The starting design is an 88-residue helical minibinder, modelled with its second helix lying across a set of strands in the target and its first helix alongside. The target is a LytTR family transcriptional regulator from Bacillota, possibly a single domain of it.

Target sequence: MKIEIKIDETAKEPRLIIMTDRITDEVERITRLIGEIGEEPADGETGPPGESAPGFIAGFSEDRAVLLPTADIIRVYSSGGKVYAQTRGGEFTLRLRLYELESRLCGNGEGFVRISNSEIINLNQAESFDLSLAGTIMVMLKNGDAAYVSRRYVSKIKRVLGI

Starting binder sequence: QDEDREALREFAREMLRFLDRIEKAAAKHRKNPEAQRAFRRMEREIARSHFAFKRIRKNGGPKAARRFERRFVRRYERAFRRFERRFQ

Folding the sequences together gives this model.
Amino acid sequence: MKIEIKIDETAKEPRLIIMTDRITDEVERITRLIGEIGEEPADGETGPPGESAPGFIAGFSEDRAVLLPTADIIRVYSSGGKVYAQTRGGEFTLRLRLYELESRLCGNGEGFVRISNSEIINLNQAESFDLSLAGTIMVMLKNGDAAYVSRRYVSKIKRVLGI
Amino acid sequence: QDEDREALREFAREMLRFLDRIEKAAAKHRKNPEAQRAFRRMEREIARSHFAFKRIRKNGGPKAARRFERRFVRRYERAFRRFERRFQ
Repeated sequence: MKIEIKIDETAKEPRLIIMTDRITDEVERITRLIGEIGEEPADGETGPPGESAPGFIAGFSEDRAVLLPTADIIRVYSSGGKVYAQTRGGEFTLRLRLYELESRLCGNGEGFVRISNSEIINLNQAESFDLSLAGTIMVMLKNGDAAYVSRRYVSKIKRVLGI
Repeated sequence: QDEDREALREFAREMLRFLDRIEKAAAKHRKNPEAQRAFRRMEREIARSHFAFKRIRKNGGPKAARRFERRFVRRYERAFRRFERRFQ
């Protein structure tokens, strides 16, 4: 594997691009490691003071791997044996199982909550909750989409919302 | 106001009925990825329809909302019949 760094004076933020003919196990491993770096502020690190980097998750679209800032993720869900992240910039396949994503996202204070056996939403991307229905909660997302909270998860989301 | 809440409850009963049917169908076809994607799409459309119904009733009144409800029910009954032919 060849690593190349290009300086682009017009760049607003760094980008990572993996040029590959196919998604191999090596590519998947690299993207996982890079995603972990974004989530792992070293406690014993003694460098200059700096802001914590936001968390990242590797997303896949066609032939590309992209680091997704967790703040940009609207929801994560499983469908047809695959796991997806929805963002304003598009939808990406994830190479983690939903329970692994729950462990990474829901306990870190970033506002993610599991709403069903198959879905996690980002509360920072929720616009409103409709509580008027018995046995469920309907969620309006800021992107104009919607979700429903399954019966088993209603108590959990009420606790998170403080209601 | 009371009429609006009652209309929303009626629509919600239909919506929850379809969600229940989807959940049962998804369990039955657990190992079929194409079926699971179709069920997921239908679930999302039903969730969006909840807020669409509220908006249509607010902006277009009771007639527009009832027309939307009839179209929604008809479309989803048709979708379930198509599913039964394809996956059963």

Every structure and binding outcome here is a computational prediction, and none comes from an assay.

On the binder's second helix, Pro33 rests on target Gly80, while Arg40 and Arg44 lie against Tyr77 and pair with Glu119 and Glu91, respectively. Binder Ala47, His50 and Phe51 cover a patch that includes target Met138, Met140, Ala146 and Ala147, and binder Arg48 and Lys54 form salt bridges with Asp145 and Asp130. From the first helix, Ala12 meets target Leu133 and Leu19 meets Tyr148. All mutations are in the binder, and each candidate is built on and compared with the current lead, the best design so far.

Does mutating isoleucine 56 to valine leave predicted binding intact? No, it impairs it. Ile56, on the second helix, has no lasting contact with the target, yet the candidate cannot be placed with confidence. The contacts do not explain this, though the shorter side chain might support the binder's own fold less well. The starting design remains the lead.

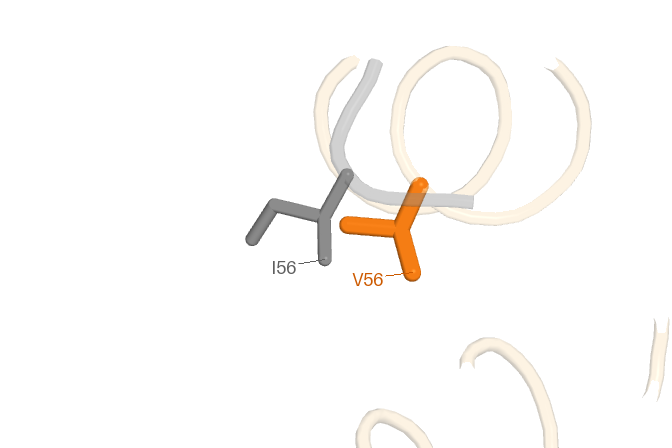
Isoleucine 56 to valine, with the old side chain in gray and the new in orange; target residues, blue in these close-ups, are too distant to appear. In every panel, a dashed line is a polar contact in that particular model; the text counts only contacts that most of the models share.

Hypothetically, would arginine 48 to glutamate make this binder worse at binding the target or better? Far worse, by prediction. Arg48 forms a salt bridge with target Asp145, and with glutamate no reliable pose emerges. Reversing the charge probably turns an attraction into a repulsion, and the mutation is dropped.

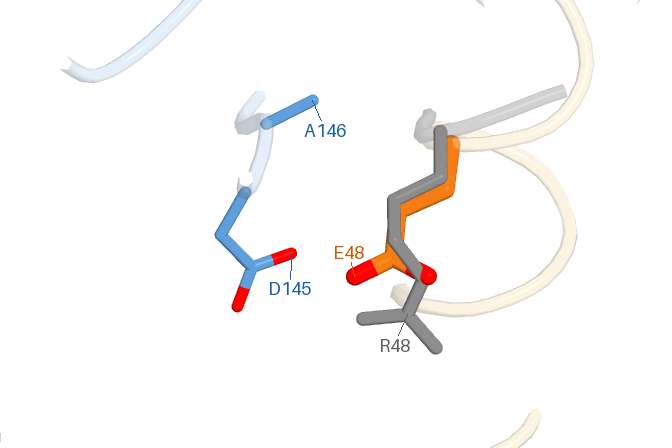
Arginine 48 to glutamate, overlaid on the lead's pose beside target Asp145 and Ala146.

Is arginine 40 to lysine predicted to help or hurt? It helps. Lysine keeps the arginine's packing on target Tyr77, its hydrogen bond to Ser118 and its salt bridge with Glu119, and adds contact with Ser79. The slimmer side chain may fit better while supplying the same charge. Although binder Glu43 now sits near the like-charged Glu119, this candidate becomes the current lead.

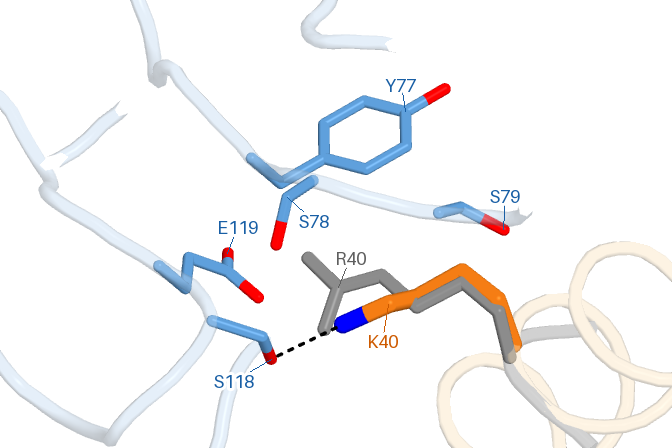
Arginine 40 to lysine, with target Tyr77, Ser79, Ser118 and Glu119.

What is the expected binding outcome of alanine 12 to aspartate together with lysine 54 to asparagine? Probably unchanged binding. Asp12 rests on target Leu133 as alanine did, and binder Met15 now joins it there. Asn54 gives up the salt bridge and only grazes target Asp130. Either that bridge matters little or the other changes offset its loss. Neither mutation is kept.

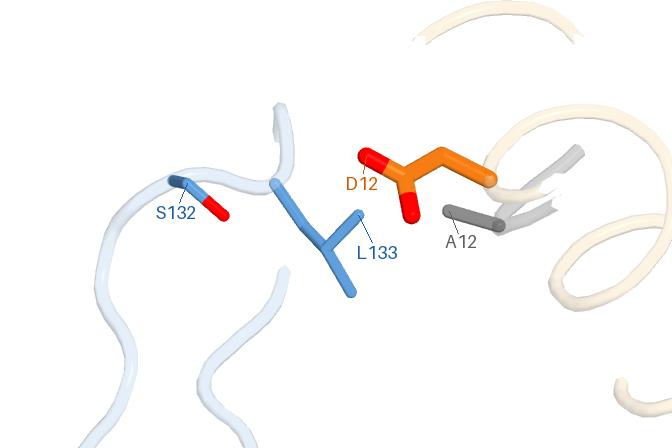
Alanine 12 to aspartate, near target Ser132 and Leu133.

Does predicted binding survive leucine 16 to glutamine, proline 33 to arginine and arginine 48 to tryptophan? No, it is severely impaired. In the lead, these residues meet target Thr136, Gly80 and Asp145, respectively, whereas the candidate has no dependable pose. Losing the positive charge at 48 is a plausible cause, given the glutamate result, but the other mutations could also contribute. All are discarded.

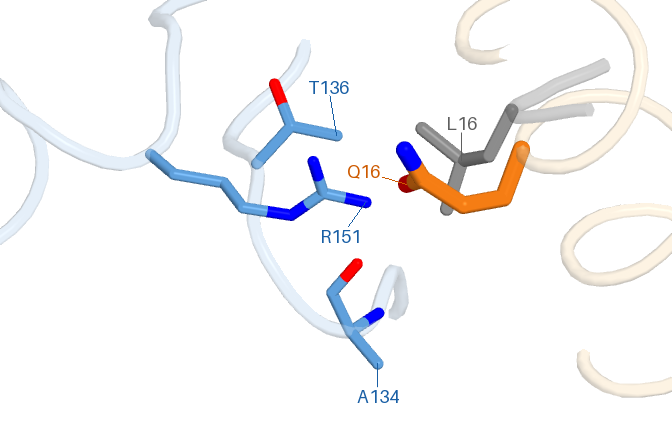
Leucine 16 to glutamine, with target Ala134, Thr136 and Arg151.

Would alanine 12 to valine plus alanine 47 to serine make the modelled binding worse or better? Much worse. Ala12 sits on target Leu133 and Ala47 against Ala146 and Ala147, and after the change the binder finds no convincing position. Since position 12 has accepted aspartate, suspicion leans toward a polar hydroxyl in the close nonpolar contact at 47, though neither mutation is tested alone. The lead stands.

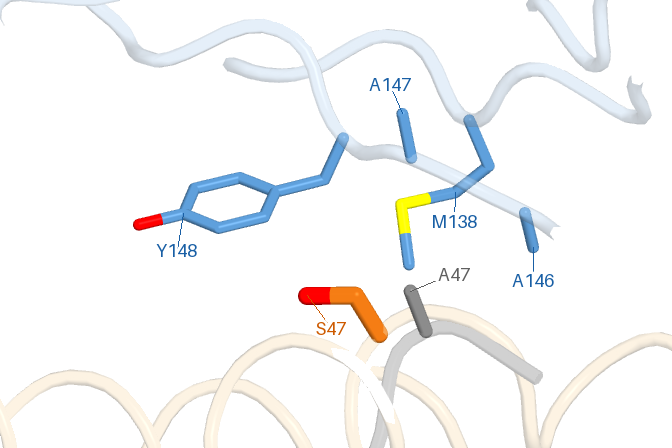
Alanine 47 to serine, overlaid on the lead's pose near target Met138, Ala146, Ala147 and Tyr148.

Taken together, do leucine 8 to glutamate, leucine 16 to tyrosine and lysine 40 to tryptophan help or hurt in the prediction? They hurt. Position 8 loses its faint contact with target Asp130 and Ser132, while Tyr16 trades Thr136 for packing and a hydrogen bond with Arg151. Trp40 spreads over target Arg75, Tyr77, Ser79 and Glu119 but lacks the lysine's hydrogen bond and salt bridge. Binder Arg44 takes over the pairing with Glu119 and stops packing on Arg75 and Tyr77. The lost polar contacts at 40 may be part of the cost, and the set is not carried forward.

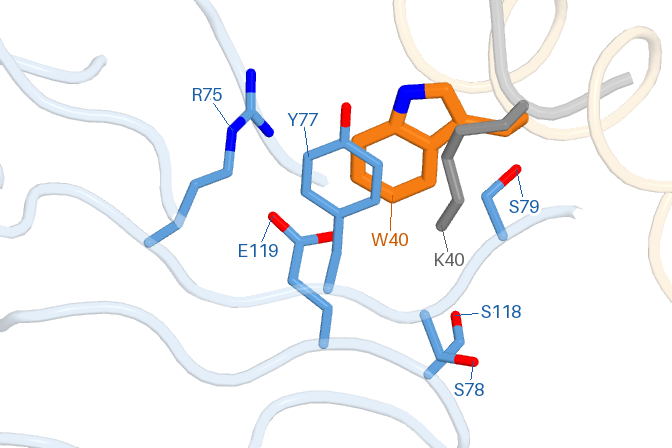
Lysine 40 to tryptophan, with target Arg75, Tyr77, Ser79, Ser118 and Glu119.

What should be expected of glutamate 23 to methionine? Probably greatly diminished binding. Glu23, on the first helix, makes no persistent target contact, but the candidate yields no trustworthy pose. The contacts offer no explanation, and glutamate stays.

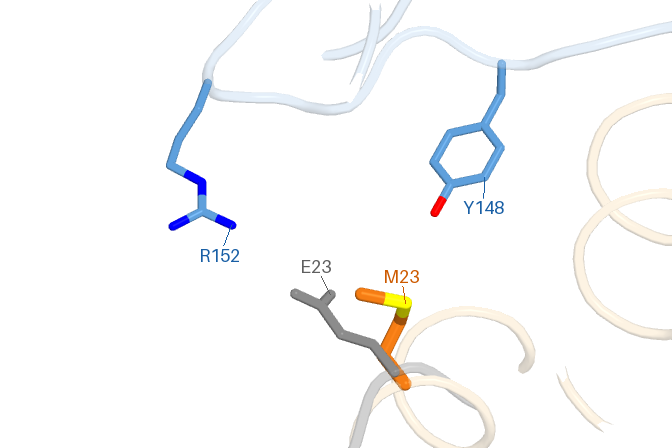
Glutamate 23 to methionine, overlaid on the lead's pose near target Tyr148 and Arg152.

Does arginine 44 to tryptophan leave predicted binding intact? Yes, and it improves it. Arg44 packs on target Arg75 and Tyr77, which puts two positive charges close together. Tryptophan keeps that packing, extends it to Glu119 and hydrogen-bonds to the glutamate, while binder Arg48 settles against Asp145. A neutral ring with a hydrogen-bond donor appears to suit this spot by covering it without repulsion. This candidate is the new lead.

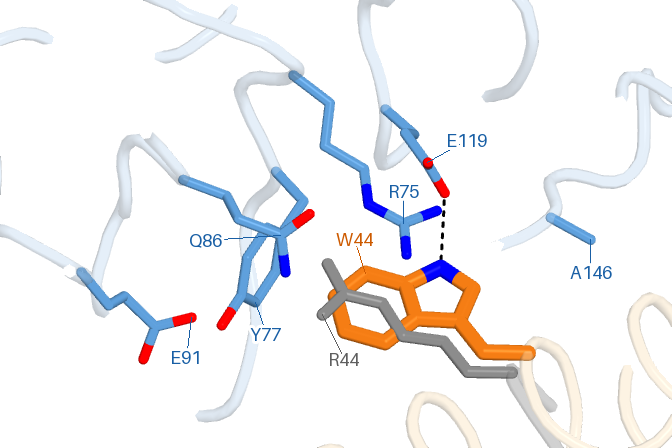
Arginine 44 to tryptophan, with target Arg75, Tyr77, Glu91 and Glu119.

Hypothetically, would leucine 16 to phenylalanine, lysine 40 to arginine and arginine 48 to isoleucine make binding worse or better? Far worse, as computed. In the lead, Leu16 brushes target Ala134, Thr136 and Tyr148, Lys40 pairs with Glu119, and Arg48 pairs with Asp145. The candidate has no credible pose. Arginine at 40 undoes an earlier gain, but it allowed a pose in the starting design, so the uncharged residue at 48 or the bulkier one at 16 seems more suspect. None is retained.

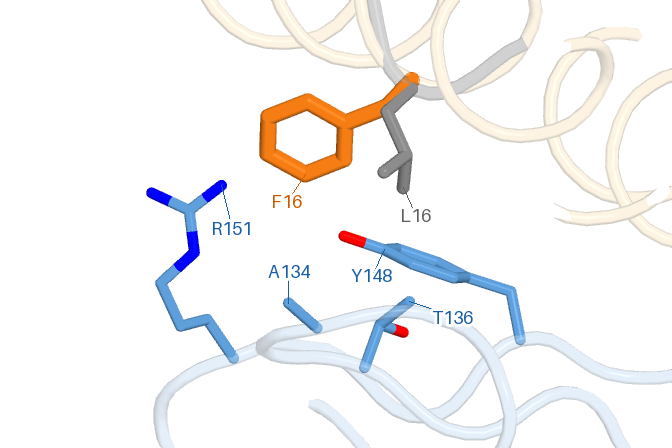
Leucine 16 to phenylalanine, overlaid on the lead's pose near target Ala134, Thr136, Tyr148 and Arg151.

Does alanine 64 to proline help or hurt modelled binding? Neither. The position lies on the third helix and stays clear of the target with either residue. Proline often disrupts helices, but it carries no evident cost here, and the lead is unchanged.

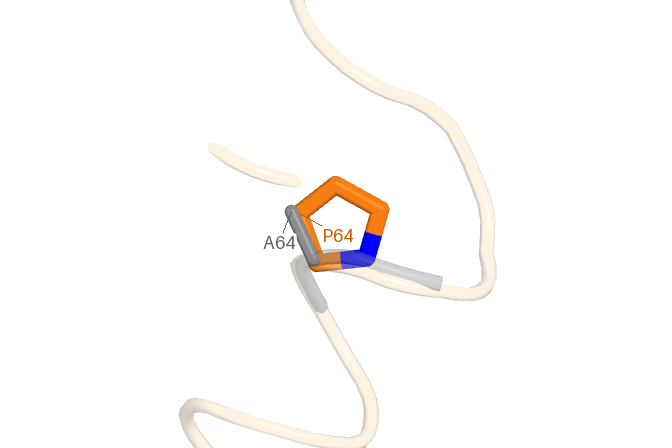
Alanine 64 to proline, with no target residue close enough to show.

What is the expected outcome of alanine 12 to asparagine with leucine 19 to phenylalanine? Probably improved binding. Asn12 stays on target Leu133 and adds a hydrogen bond to the backbone of Ser132. Phe19 keeps the leucine's contact with Tyr148 and also reaches Met138, and binder Leu16 now packs on Leu133. Both the new hydrogen bond and the broader nonpolar cover could hold the first helix more firmly, so the credit cannot be divided. Both mutations enter the current lead.

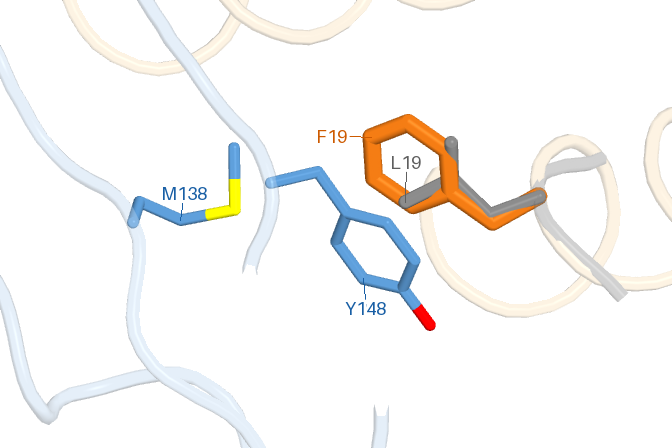
Leucine 19 to phenylalanine, with target Met138 and Tyr148.

Is predicted binding preserved by glutamate 43 to arginine and alanine 47 to leucine? No, it falls sharply. Glu43 lies near the like-charged target Glu119, Ala47 fits against Ala146 and Ala147, and the candidate cannot be reliably positioned. Arginine should in principle relieve the repulsion, so a likelier problem is that leucine is too large for the space at 47. That remains an inference, and both mutations are set aside.

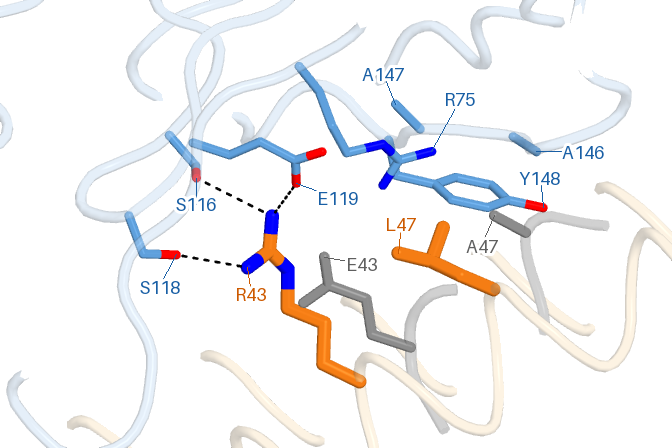
Alanine 47 to leucine and glutamate 43 to arginine, with target Arg75, Glu119, Ala146, Ala147 and Tyr148.

Would methionine 15 to leucine, histidine 50 to phenylalanine and asparagine 59 to glutamate make predicted binding worse or better? Better. Leu15 keeps the methionine's contact with target Leu133 but lets go of Met138. Phe50 gives up the histidine's hydrogen bond to Asp130, still packs on Asp130 and Met138, and gains Leu133. Position 59 makes no regular contact before or after. Better nonpolar packing around Leu133 may outweigh the lost hydrogen bond, though no mutation is isolated. All three pass into the new lead.

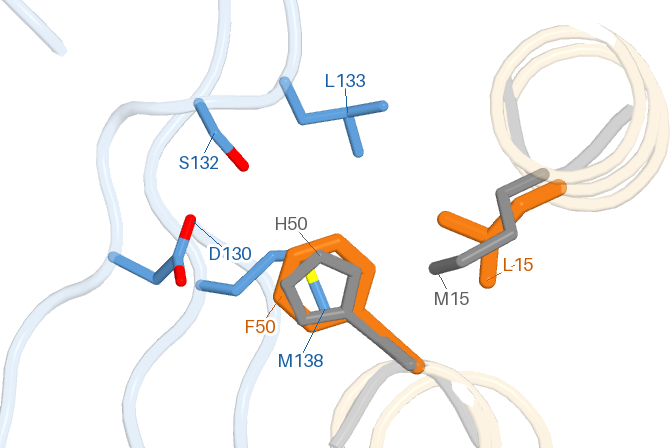
Histidine 50 to phenylalanine and methionine 15 to leucine, with target Asp130, Ser132, Leu133 and Met138.

Is arginine 41 to aspartate expected to help or hurt? Neither. Although it lies on the second helix, position 41 engages the target with neither residue, which probably explains why its charge can be reversed. Binder Arg37 picks up a hydrogen bond to target Tyr77 without clear benefit, and the lead is kept.

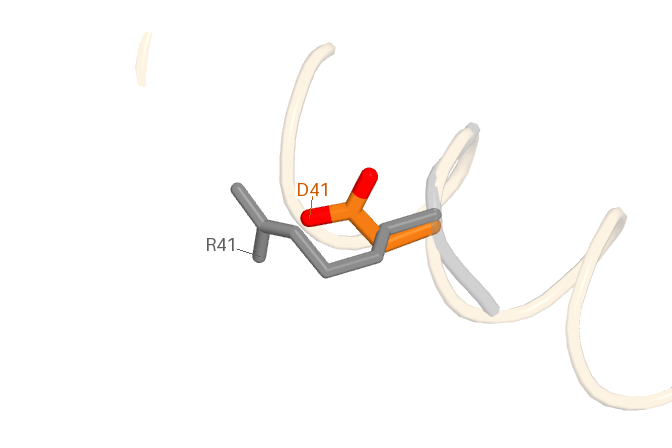
Arginine 41 to aspartate, with no target residue within drawing range.

What is the expected binding outcome of arginine 81 to alanine? Probably unchanged binding. This third-helix position has no stable target contact in either form, so trimming it removes nothing from the interface. The mutation is not adopted.

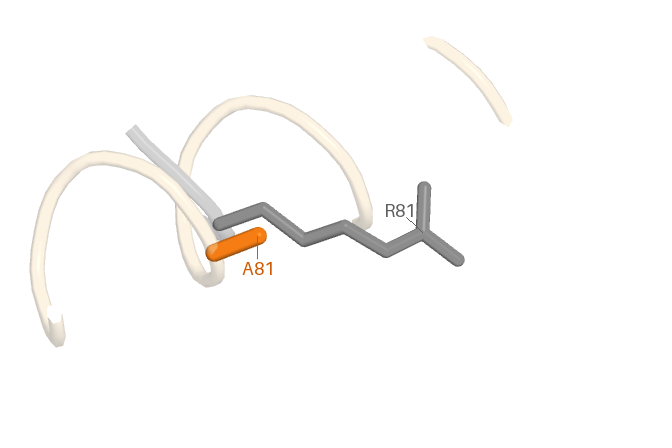
Arginine 81 to alanine, with no target residue nearby to draw.

Do glutamine 36 to serine and arginine 48 to lysine leave predicted binding intact? Yes, essentially untouched. Gln36 only skims target Ser79 and Gly80, while Ser36 packs on Ser79. Lys48 preserves the packing and salt bridge with Asp145 and also touches Ala146. This suggests that position 48 needs a positive charge more than it needs arginine itself. The current lead stays.

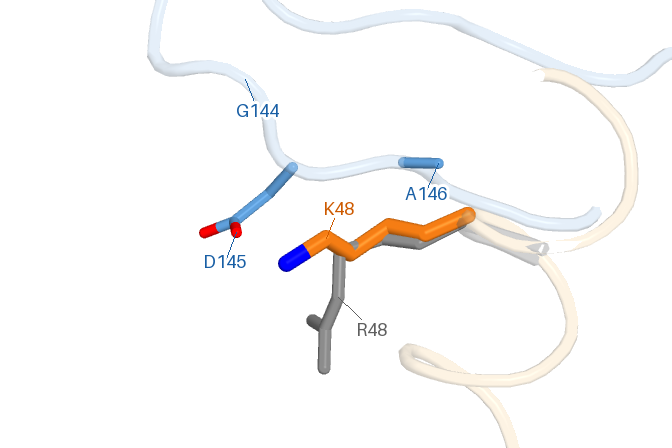
Arginine 48 to lysine, with target Gly144, Asp145 and Ala146.

The best design overall therefore carries Asn12, Leu15, Phe19, Lys40, Trp44, Phe50 and Glu59. It is predicted to bind far better than the starting design, and its interface is modelled with confidence.

Final binder sequence: QDEDREALREFNRELLRFFDRIEKAAAKHRKNPEAQRAFKRMEWEIARSFFAFKRIRKEGGPKAARRFERRFVRRYERAFRRFERRFQ

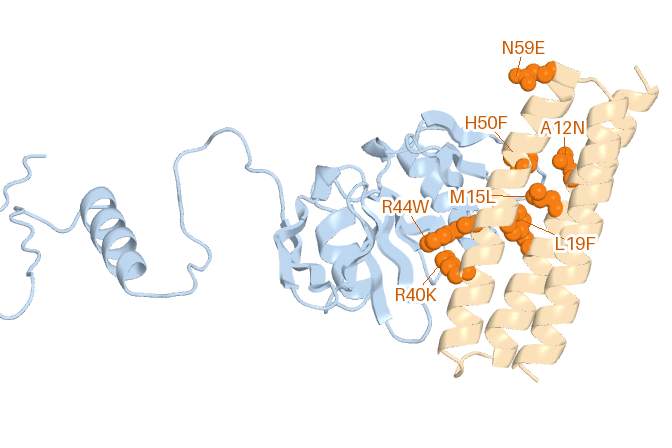
The final complex, with the target in pale blue, the binder in pale orange and the side chains that differ from the start as orange spheres.

The predictions favor a binder whose second helix carries most of the interface. They favor lysine at 40, reaching target Ser118 and Glu119, and tryptophan at 44, lying against Arg75 and Tyr77, and each preference is supported by a single mutation. Position 48 appears to need arginine or lysine opposite Asp145. In the final model, binder Arg37 also pairs with Glu91 and hydrogen-bonds to Ser79 and Tyr84, while the salt bridge from Lys54 to Asp130 may be less important.

Over target Leu133, Met138 and Tyr148, the predictions favor nonpolar cover from binder Leu15, Leu16, Phe19 and Phe50, with Asn12 bonding to the loop backbone, although these gains come from combined mutations. Phe51, never varied, lies next to them on Met138, Val139, Met140 and Ala146. Position 47 seems best left as alanine, since both candidates that alter it, each with a second mutation, fare much worse.

The changes to avoid, by these predictions, are removing or reversing the charge at 48, placing a positive charge at 44 beside Arg75, and probably putting tryptophan at 40 or a larger or polar side chain at 47. Positions 41, 64 and 81 tolerate the substitutions tried, but Glu23 and Ile56 show that a residue with no steady target contact is not always safe to change.